# Side-chain replacements in a nanobody against a SnoaL-like protein

Our target is a SnoaL-like domain-containing protein from Actinomycetes.

Target sequence: MATFEPTSDIDKHAELYAQVLNSGDAEALNALYTEDAIAVWEPDQPLTGAARKAALAEFLTMNPVMTAKTRESYVTGDTALLFVDWTMEIDTPDGRRSDSGVGVDVVRRGADGKWRHAVDSPYSGTK

Starting nanobody, numbered sequentially rather than by an antibody scheme: QVQLQESGGGLVQAGGSLRLSCAASGINPIGYSNAWYRQTPGKQRERIAIIKINGKIEYVDSVKGRFTISRDDAKNTMYLQMNSLIPEDTAVYYCNLLFAYGGLTPEFWGRGTQVTVSS

In silico complex, binder last:
Amino acid sequence: MATFEPTSDIDKHAELYAQVLNSGDAEALNALYTEDAIAVWEPDQPLTGAARKAALAEFLTMNPVMTAKTRESYVTGDTALLFVDWTMEIDTPDGRRSDSGVGVDVVRRGADGKWRHAVDSPYSGTK
Amino acid sequence: QVQLQESGGGLVQAGGSLRLSCAASGINPIGYSNAWYRQTPGKQRERIAIIKINGKIEYVDSVKGRFTISRDDAKNTMYLQMNSLIPEDTAVYYCNLLFAYGGLTPEFWGRGTQVTVSS
């Protein structure tokens, strides 16, 4: 298995996230989130803490395959706003399904100089 | 293989109580919204109670105050406590798990359990 670590290069964060998600490594994927991060996969239903981690681990059991490319990045200090074009396919009871969208994510640089999701919002840029 | 199995249905007198259980195997229900639906013949299934993925609980007005949805994470089991039952509650009850990720919404259903409330 490849060893994944957060990156200090904001322009590589989204592609790294997809690589880690595709590896199925829940611990490595959670390391790409700040501890207090929220995941907004559905409107008005943010996931935090243990629930976020549990939902992410469950998602990985669906054999996801993701691509991601940063469309736009805006950096101020230790905060970045990313617009990310992504594709995703997963196993469902009805067969393998795919979707695509534009995420609008807030990413924070920690004391170690590494960028991590603070707000994971994969559908916020989609019309 | 994912399986949802309801239990606890049956015949009960009006005013009585039942507790439905939904045991999940092959799936971790914590990552899903957990819901109970019911269906009478000739009608569409109606969602009557839900635990959303963020933990918020909602009920339809017709059961609010009488029914309580809950989840035991250690047993991977969801429950519906039904009190003050009336004949209009007669239906097949289904448990439902939905992984809510925008357009990627894997959904699982139980086989249903009959609840019959006699007057």
């Amino acid at each position: 298995m490849a060893t994944f670590e957060p990156t200090s290069d904001i322009d590589k964060h989204a592609e790294l996230y997809a690589q880690v998600l595709n590896s199925g490594d829940a611990e490595a994927l959670n390391a790409l989130y700040t501890e207090d991060a929220i995941a907004v996969w559905e409107p008005d239903q943010p996931l935090t803490g243990a629930a976020r981690k549990a939902a992410l681990a469950e998602f990985l059991t669906m054999n996801p395959v993701m691509t991601a490319k940063t469309r736009e990045s805006y950096v101020t200090g230790d905060t970045a706003l990313l617009f990310v074009d992504w594709t995703m396919e997963i196993d469902t009871p009805d067969g393998r399904r795919s979707d695509s969208g534009v995420g609008v994510d807030v990413v924070r640089r920690g004391a170690d100089g590494k960028w991590r999701h603070a707000v994971d919002s994969p559908y916020s840029g989609t019309k | 293989q994912v399986q949802l199995q309801e239990s606890g249905g049956g015949l009960v007198q009006a005013g009585g109580s039942l507790r439905l259980s939904c045991a999940a195997s092959g799936i971790n229900p914590i990552g899903y919204s957990n819901a109970w639906y019911r269906q009478t013949p000739g009608k569409q299934r109606e969602r009557i109670a839900i635990i959303k993925i963020n933990g918020k609980i909602e009920y339809v007005d017709s059961v609010k105050g009488r029914f309580t949805i809950s989840r035991d994470d250690a047993k991977n089991t969801m429950y519906l406590q039904m009190n003050s039952l009336i004949p209009e509650d007669t239906a097949v009850y289904y448990c439902n798990l939905l992984f809510a990720y925008g357009g990627l919404t894997p959904e699982f259903w139980g086989r249903g359990t009959q609840v019959t409330v006699s007057s």

Every structure and every effect on binding described here comes from computation, not from an experiment.

Round 1. We begin with Lys56Arg in the binder's CDR2, where the lysine has no lasting contact with the target. The resulting binder is predicted to be looser than our baseline, the starting design. Arginine makes no lasting contact either. In CDR3, Thr105 and Pro106 find new partners, while Gly103 loses its backbone hydrogen bond to target Tyr123 and Pro106 leaves target Ile90. These distant shifts offer no clear explanation, and we keep the lysine.

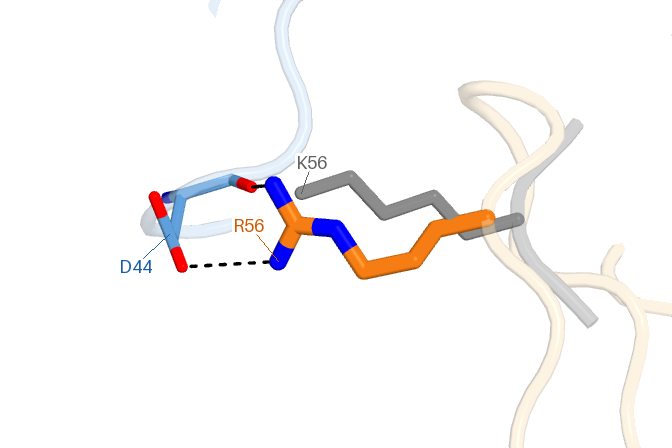
Binder Lys56Arg is shown near target Asp44, with the old side chain gray, the new one orange and the target's residues blue, as in all the close-ups. Here and below, any dashes link polar atoms that lie close in one sampled model; a bond that most other predictions lack is treated as absent in the text.

Round 2. Next comes Tyr32Trp+Asn54Tyr. In CDR1, Tyr32 lies against the target's helical Glu58 and hydrogen-bonds to it; in CDR2, Asn54 touches target Gln45. The computed call is weakened binding relative to the baseline. Trp32 keeps the hydrogen bond and reaches target Met62, and Tyr54 extends to target Leu47 and Ala51, but the binder's Lys52 loses Gln45. The larger rings may cover more surface while fitting it less well, though we cannot say which is responsible. We drop both.

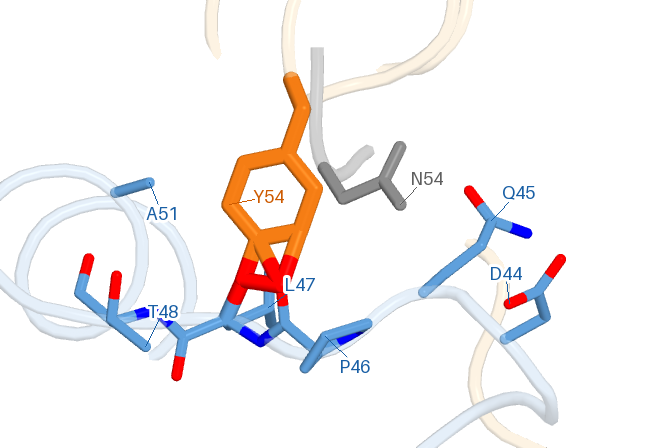
Binder Asn54Tyr is shown with target Asp44, Gln45, Pro46, Leu47, Thr48 and Ala51.

Round 3. Now we take Tyr32Glu, replacing the ring that hydrogen-bonds to target Glu58. This renders the binder far less potent in the prediction. No reliable bound arrangement emerges, so we have no new contacts to read. A likely reason is that we have removed both a ring and a hydrogen-bond donor, and put a negative charge beside another. Tyrosine stays.

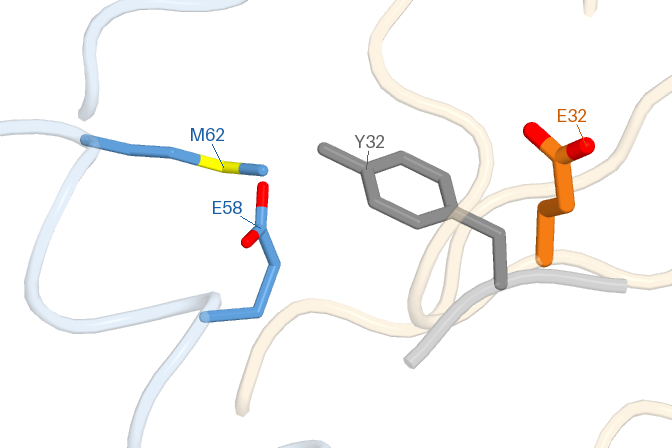
Binder Tyr32Glu is shown with target Glu58 and Met62.

Round 4. We move to CDR3 for Phe99Tyr. The phenylalanine sits among target Trp41, Glu58, Phe59 and Met62. With tyrosine in place, predicted binding is far weaker than for the baseline, and the complex cannot be modelled with confidence. The only addition is a hydroxyl, which suggests that this largely hydrophobic site has no room or no partner for one. We keep phenylalanine.

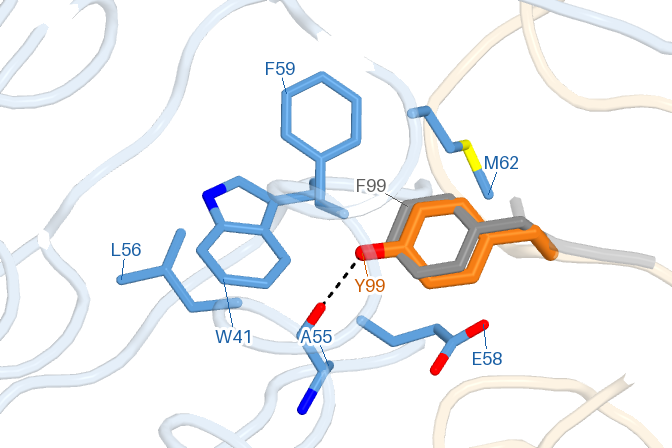
Binder Phe99Tyr is shown with target Trp41, Ala55, Leu56, Glu58, Phe59 and Met62.

Round 5. It is Ala100Val that we evaluate next, at a CDR3 position touching target Glu42, and the result is a tighter predicted binder than the baseline. Valine still touches Glu42. The binder's Tyr101 now reaches target Trp86 and its Asn28 rests against target Glu58, although Phe99 loses Glu58 and Gly102 loses its backbone hydrogen bond to Glu42. A branched side chain may steady the loop and seat the neighbouring tyrosine more deeply. This design becomes the baseline.

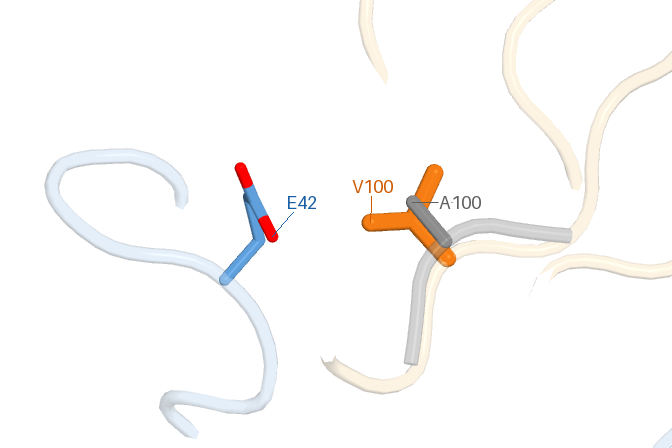
Binder Ala100Val is shown with target Glu42.

Round 6. Consider Ile27Leu+Tyr101Glu. Ile27, in CDR1, only grazes target Glu58, whereas Tyr101 nestles among target Trp41, Phe59, Trp86, Pro122 and Tyr123. Here the computed call is greatly weakened binding. Leu27 is as peripheral as its predecessor. Glu101 still touches Trp41, Phe59 and Tyr123, and hydrogen-bonds to the last, but it gives up Trp86 and Pro122. A charge in this aromatic pocket is the likelier cause, though the pairing prevents us from isolating it. Neither replacement is kept.

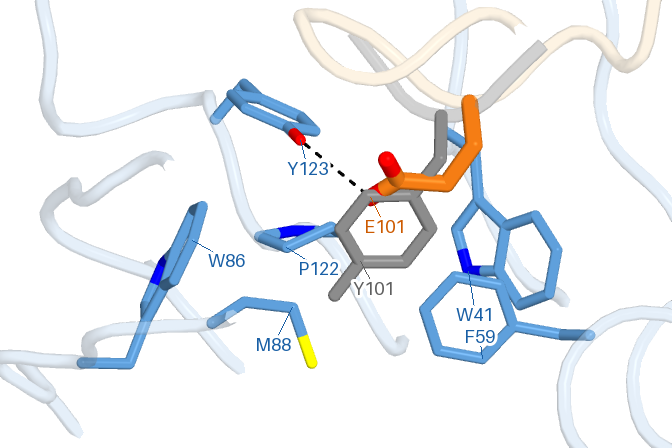
Binder Tyr101Glu is shown with target Trp41, Phe59, Trp86, Met88, Pro122 and Tyr123.

Round 7. We turn to Tyr32Phe. In the current baseline, this tyrosine hydrogen-bonds to target Glu58 and touches both it and Met62. The replacement is predicted to make the binder far less potent. Phenylalanine remains against Glu58, but the hydrogen bond and the Met62 contact are gone. Since only the hydroxyl has been removed, we can infer that a ring alone is insufficient and that donating to the glutamate matters. We retain tyrosine.

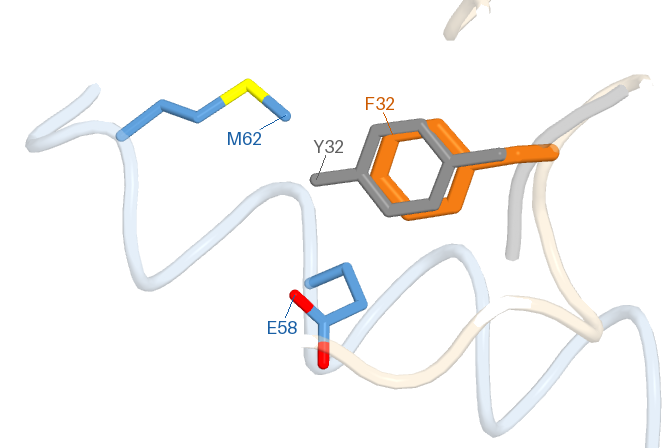
Binder Tyr32Phe is shown with target Glu58 and Met62.

Round 8. Our next pair is Ile30Gly+Phe99Val. Ile30, in CDR1, rests against target Ala54, and Phe99 now touches target Trp41, Ala55, Phe59 and Met62. With both replacements in place, binding is expected to be far weaker than for the baseline. The model finds no convincing placement for the binder. Each change removes hydrophobic bulk, and glycine may also loosen CDR1, so either could contribute. The baseline stands.

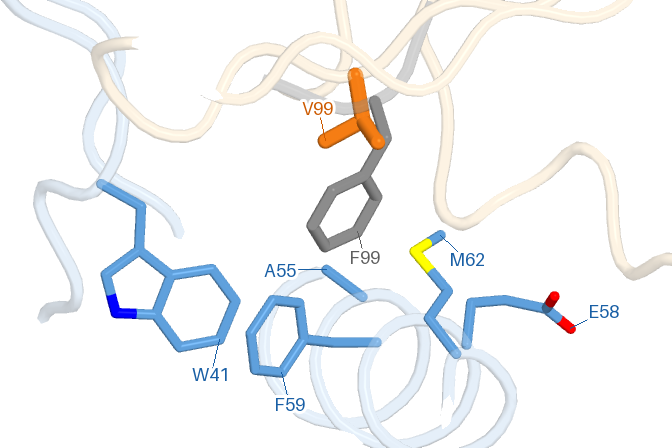
Binder Phe99Val is shown with target Trp41, Ala55, Glu58, Phe59 and Met62.

Round 9. It is Thr105Val that we test here, at a CDR3 position without a persistent target contact, and the resulting binder is predicted to be far looser than the baseline. Valine reaches target Met62, and nearby CDR3 residues gain contacts. However, the binder's Tyr32 loses Met62, Asn28 no longer rests against target Glu58, and Ile53 draws away from target Gln45. Threonine and valine are similar in shape, so the hydroxyl may help organize the loop. Threonine stays.

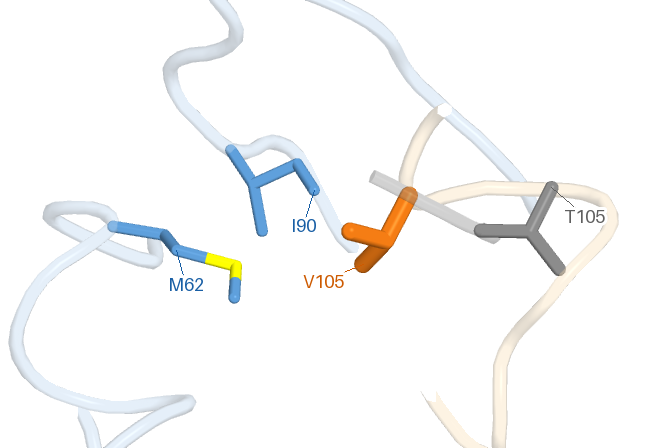
Binder Thr105Val is shown with target Met62 and Ile90.

Round 10. Now we have Phe99Ile+Glu107Met, both in CDR3. Phe99 occupies its site beside target Trp41 and Phe59, while Glu107 just brushes target Pro93. The computed call is much weaker binding than the baseline, with no trustworthy structure for the complex. Isoleucine is hydrophobic, but it may be a poor stand-in for a flat ring. We cannot separate its effect from that of the methionine, and we discard both.

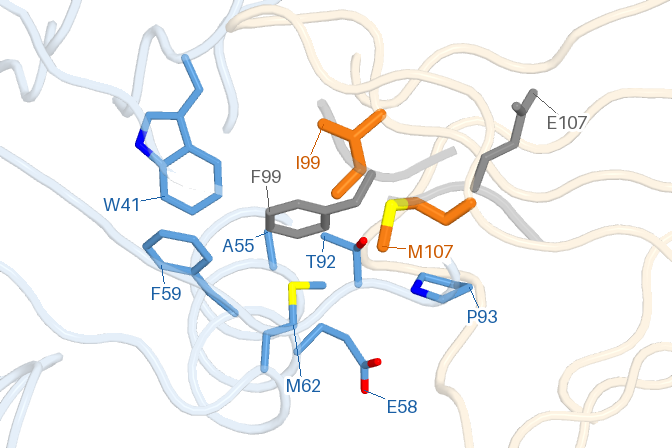
Binder Phe99Ile+Glu107Met is shown laid onto the earlier design's pose, with target Trp41, Ala55, Glu58, Phe59, Met62, Thr92 and Pro93.

Round 11. Phe99Glu, on its own, replaces the ring lying among target Trp41, Ala55, Phe59 and Met62. It renders the binder far less potent by prediction. The binder shifts position, leaving Glu99 with only a glancing contact to target Glu42. Both Asn28 and Tyr32 lose their hydrogen bonds to target Glu58, and Tyr101 leaves target Trp86. The site probably cannot accommodate a carboxylate, and the new contacts made by Tyr101 and Thr105 seem not to compensate. The baseline is unchanged.

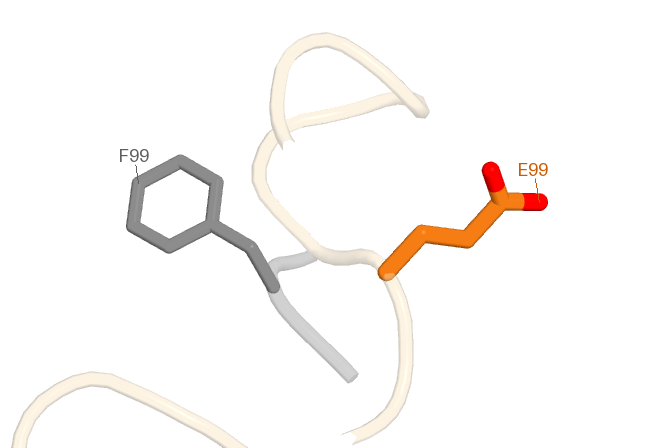
Binder Phe99Glu is shown with the old binder laid onto the new pose and no target residue close enough to draw.

Round 12. We come to Phe99His+Glu107Lys, which changes that same ring and reverses the charge at the edge of target Pro93. With this pair in place, predicted binding is far weaker than for the baseline, and the binder's position is again unresolved. Histidine is flat, but smaller and more polar than phenylalanine. The result fits a site that favors a nonpolar ring of a particular size, although the lysine could contribute. We carry neither forward.

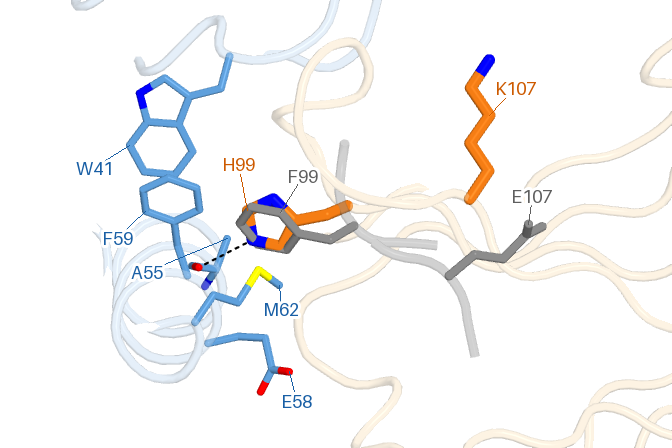
Binder Phe99His+Glu107Lys is shown with target Trp41, Ala55, Glu58, Phe59 and Met62.

Round 13. It is Gly31Val+Ser33Asn that we examine in CDR1. Gly31 skims target Ala54, Ala55 and Glu58, and Ser33 has no regular partner on the target. The resulting binder is predicted to be tighter than the baseline. Val31 now sits firmly against those helical residues, while Asn33 lightly touches target Gln45. Phe99 regains Glu58, though Asn28, Ile30 and Tyr32 each give up some contact with the helix. Valine plausibly fills a gap above the small alanines, but the credit belongs to the pair. Both join Val100 in the new baseline.

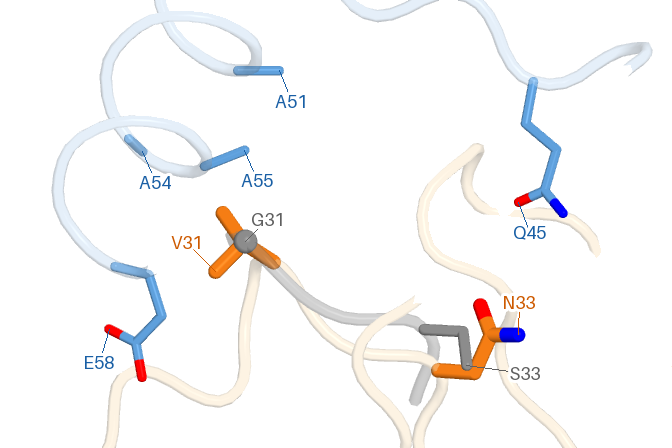
Binder Gly31Val+Ser33Asn is shown with target Gln45, Ala51, Ala54, Ala55 and Glu58.

Round 14. We revisit Thr105Val on this baseline, where the threonine makes a faint contact with target Arg97. The computed call is weakened binding, by less than in round 9. Valine makes the same faint contact, so the interface does not explain the difference. A role for the hydroxyl within the binder would fit both rounds, and threonine remains.

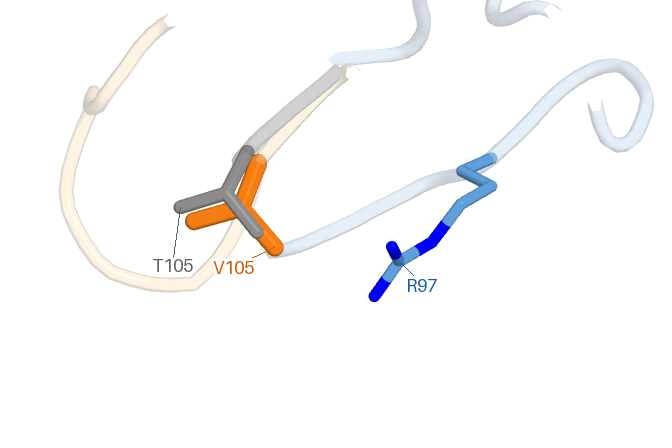
Binder Thr105Val is shown with target Arg97.

Round 15. Lys56Arg also returns, with the lysine still making no sustained target contact. This time it renders the binder neither more nor less potent in the prediction. Arginine keeps the positive charge and likewise stays clear of the target. The contrast with round 1 suggests that its effect depends on the rest of the binder. We do not adopt it in this round.

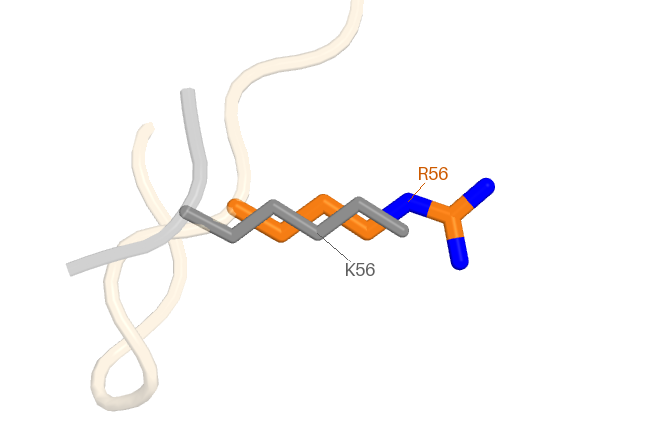
Binder Lys56Arg is shown with no target residue close enough to draw.

Round 16. Next is Gly103Glu in CDR3, where the glycine's backbone hydrogen-bonds to target Tyr123. With glutamate in place, predicted binding is about the same as for the baseline. The backbone now bonds to target Arg97 instead. One hydrogen bond appears to substitute for another, with no evident role for the new charge. The baseline stays as it is.

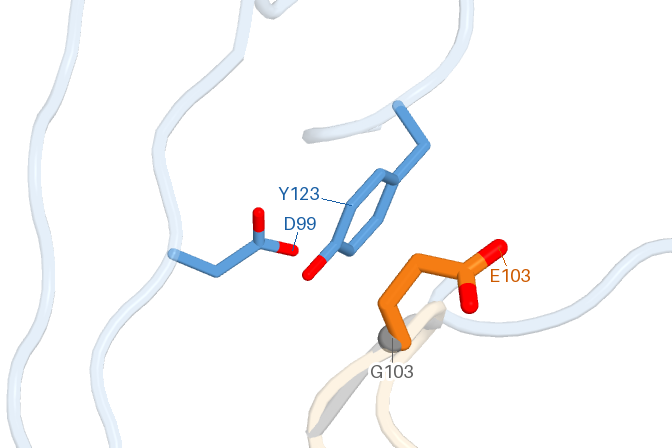
Binder Gly103Glu is shown with target Asp99 and Tyr123.

Round 17. It is Lys56Arg+Gly103Glu+Pro106Ala that we evaluate now. Lys56 stands clear of the target, Gly103 bonds to target Tyr123, and Pro106, in CDR3, lies against target Met62, Ile90 and Thr92. The result is a tighter predicted binder than the baseline. Arg56 grazes target Asp44, Glu103 rests against Tyr123, and Ala106 keeps Met62 and Thr92 but not Ile90. Elsewhere, Asn33 gains a hydrogen bond to target Glu42, Lys52 meets target Gln45, and Tyr101 touches target Trp86. Removing proline may let CDR3 settle differently. The other two replacements were each neutral on this baseline, but alanine is never tested alone, so it may depend on them. We keep all three.

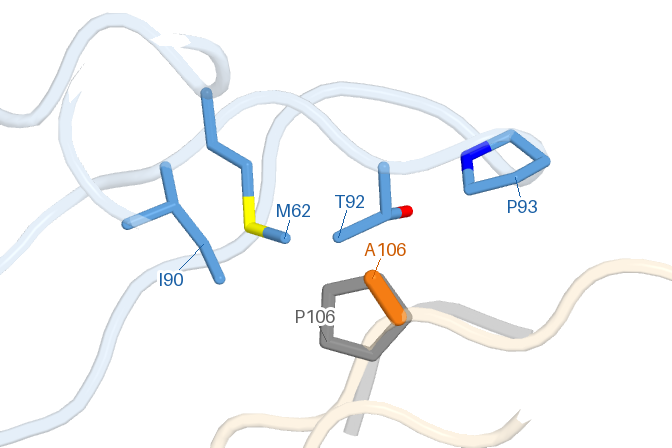
Binder Pro106Ala is shown with target Met62, Ile90, Thr92 and Pro93.

That gives us our best design, Gly31Val+Ser33Asn+Lys56Arg+Ala100Val+Gly103Glu+Pro106Ala. It is predicted to bind far better than the starting nanobody, and its interface is modelled with confidence.

Final sequence: QVQLQESGGGLVQAGGSLRLSCAASGINPIVYNNAWYRQTPGKQRERIAIIKINGRIEYVDSVKGRFTISRDDAKNTMYLQMNSLIPEDTAVYYCNLLFVYGELTAEFWGRGTQVTVSS

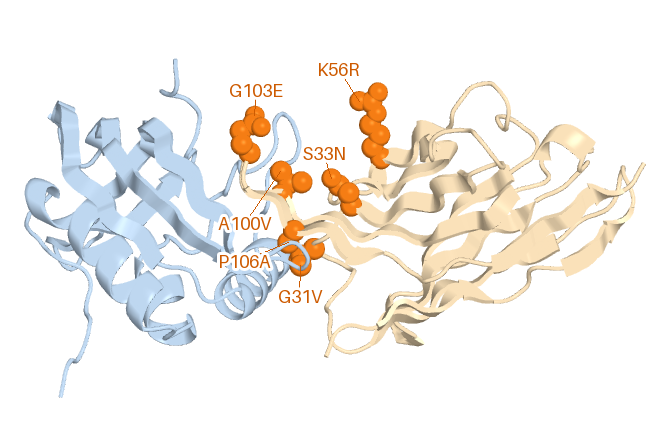
The whole final complex is shown with the target pale blue, the binder pale orange and the side chains that differ from the start as orange spheres.

So what does this target want from a binder? The predictions favor aromatic anchors in CDR3: phenylalanine at 99 against target Trp41, Phe59 and Met62, and tyrosine at 101 reaching toward target Trp86, Pro122 and Tyr123. Valine suits position 100 between them. The binder's Gly102 bonds backbone to backbone with target Trp41, and Leu104 lies across the strands bearing target Met88, Ile90 and Arg97, though neither position is varied here.

Along the target's helix, the predictions favor hydrogen bonds to Glu58 from the binder's Tyr32 side chain and Asn28 backbone. They also favor valine at 31, over target Ala54 and Ala55, paired with asparagine at 33, which reaches target Glu42. CDR2 covers target Gln45 and Leu47, while Arg56, Glu103 and Ala106 are supported as a set.

The predictions argue against acidic side chains at binder positions 32, 99 and probably 101, against removing the hydroxyl from Tyr32 or Thr105, and against adding one to Phe99. Every variant lacking that phenylalanine is computed to bind far more weakly, so it is the first residue to preserve.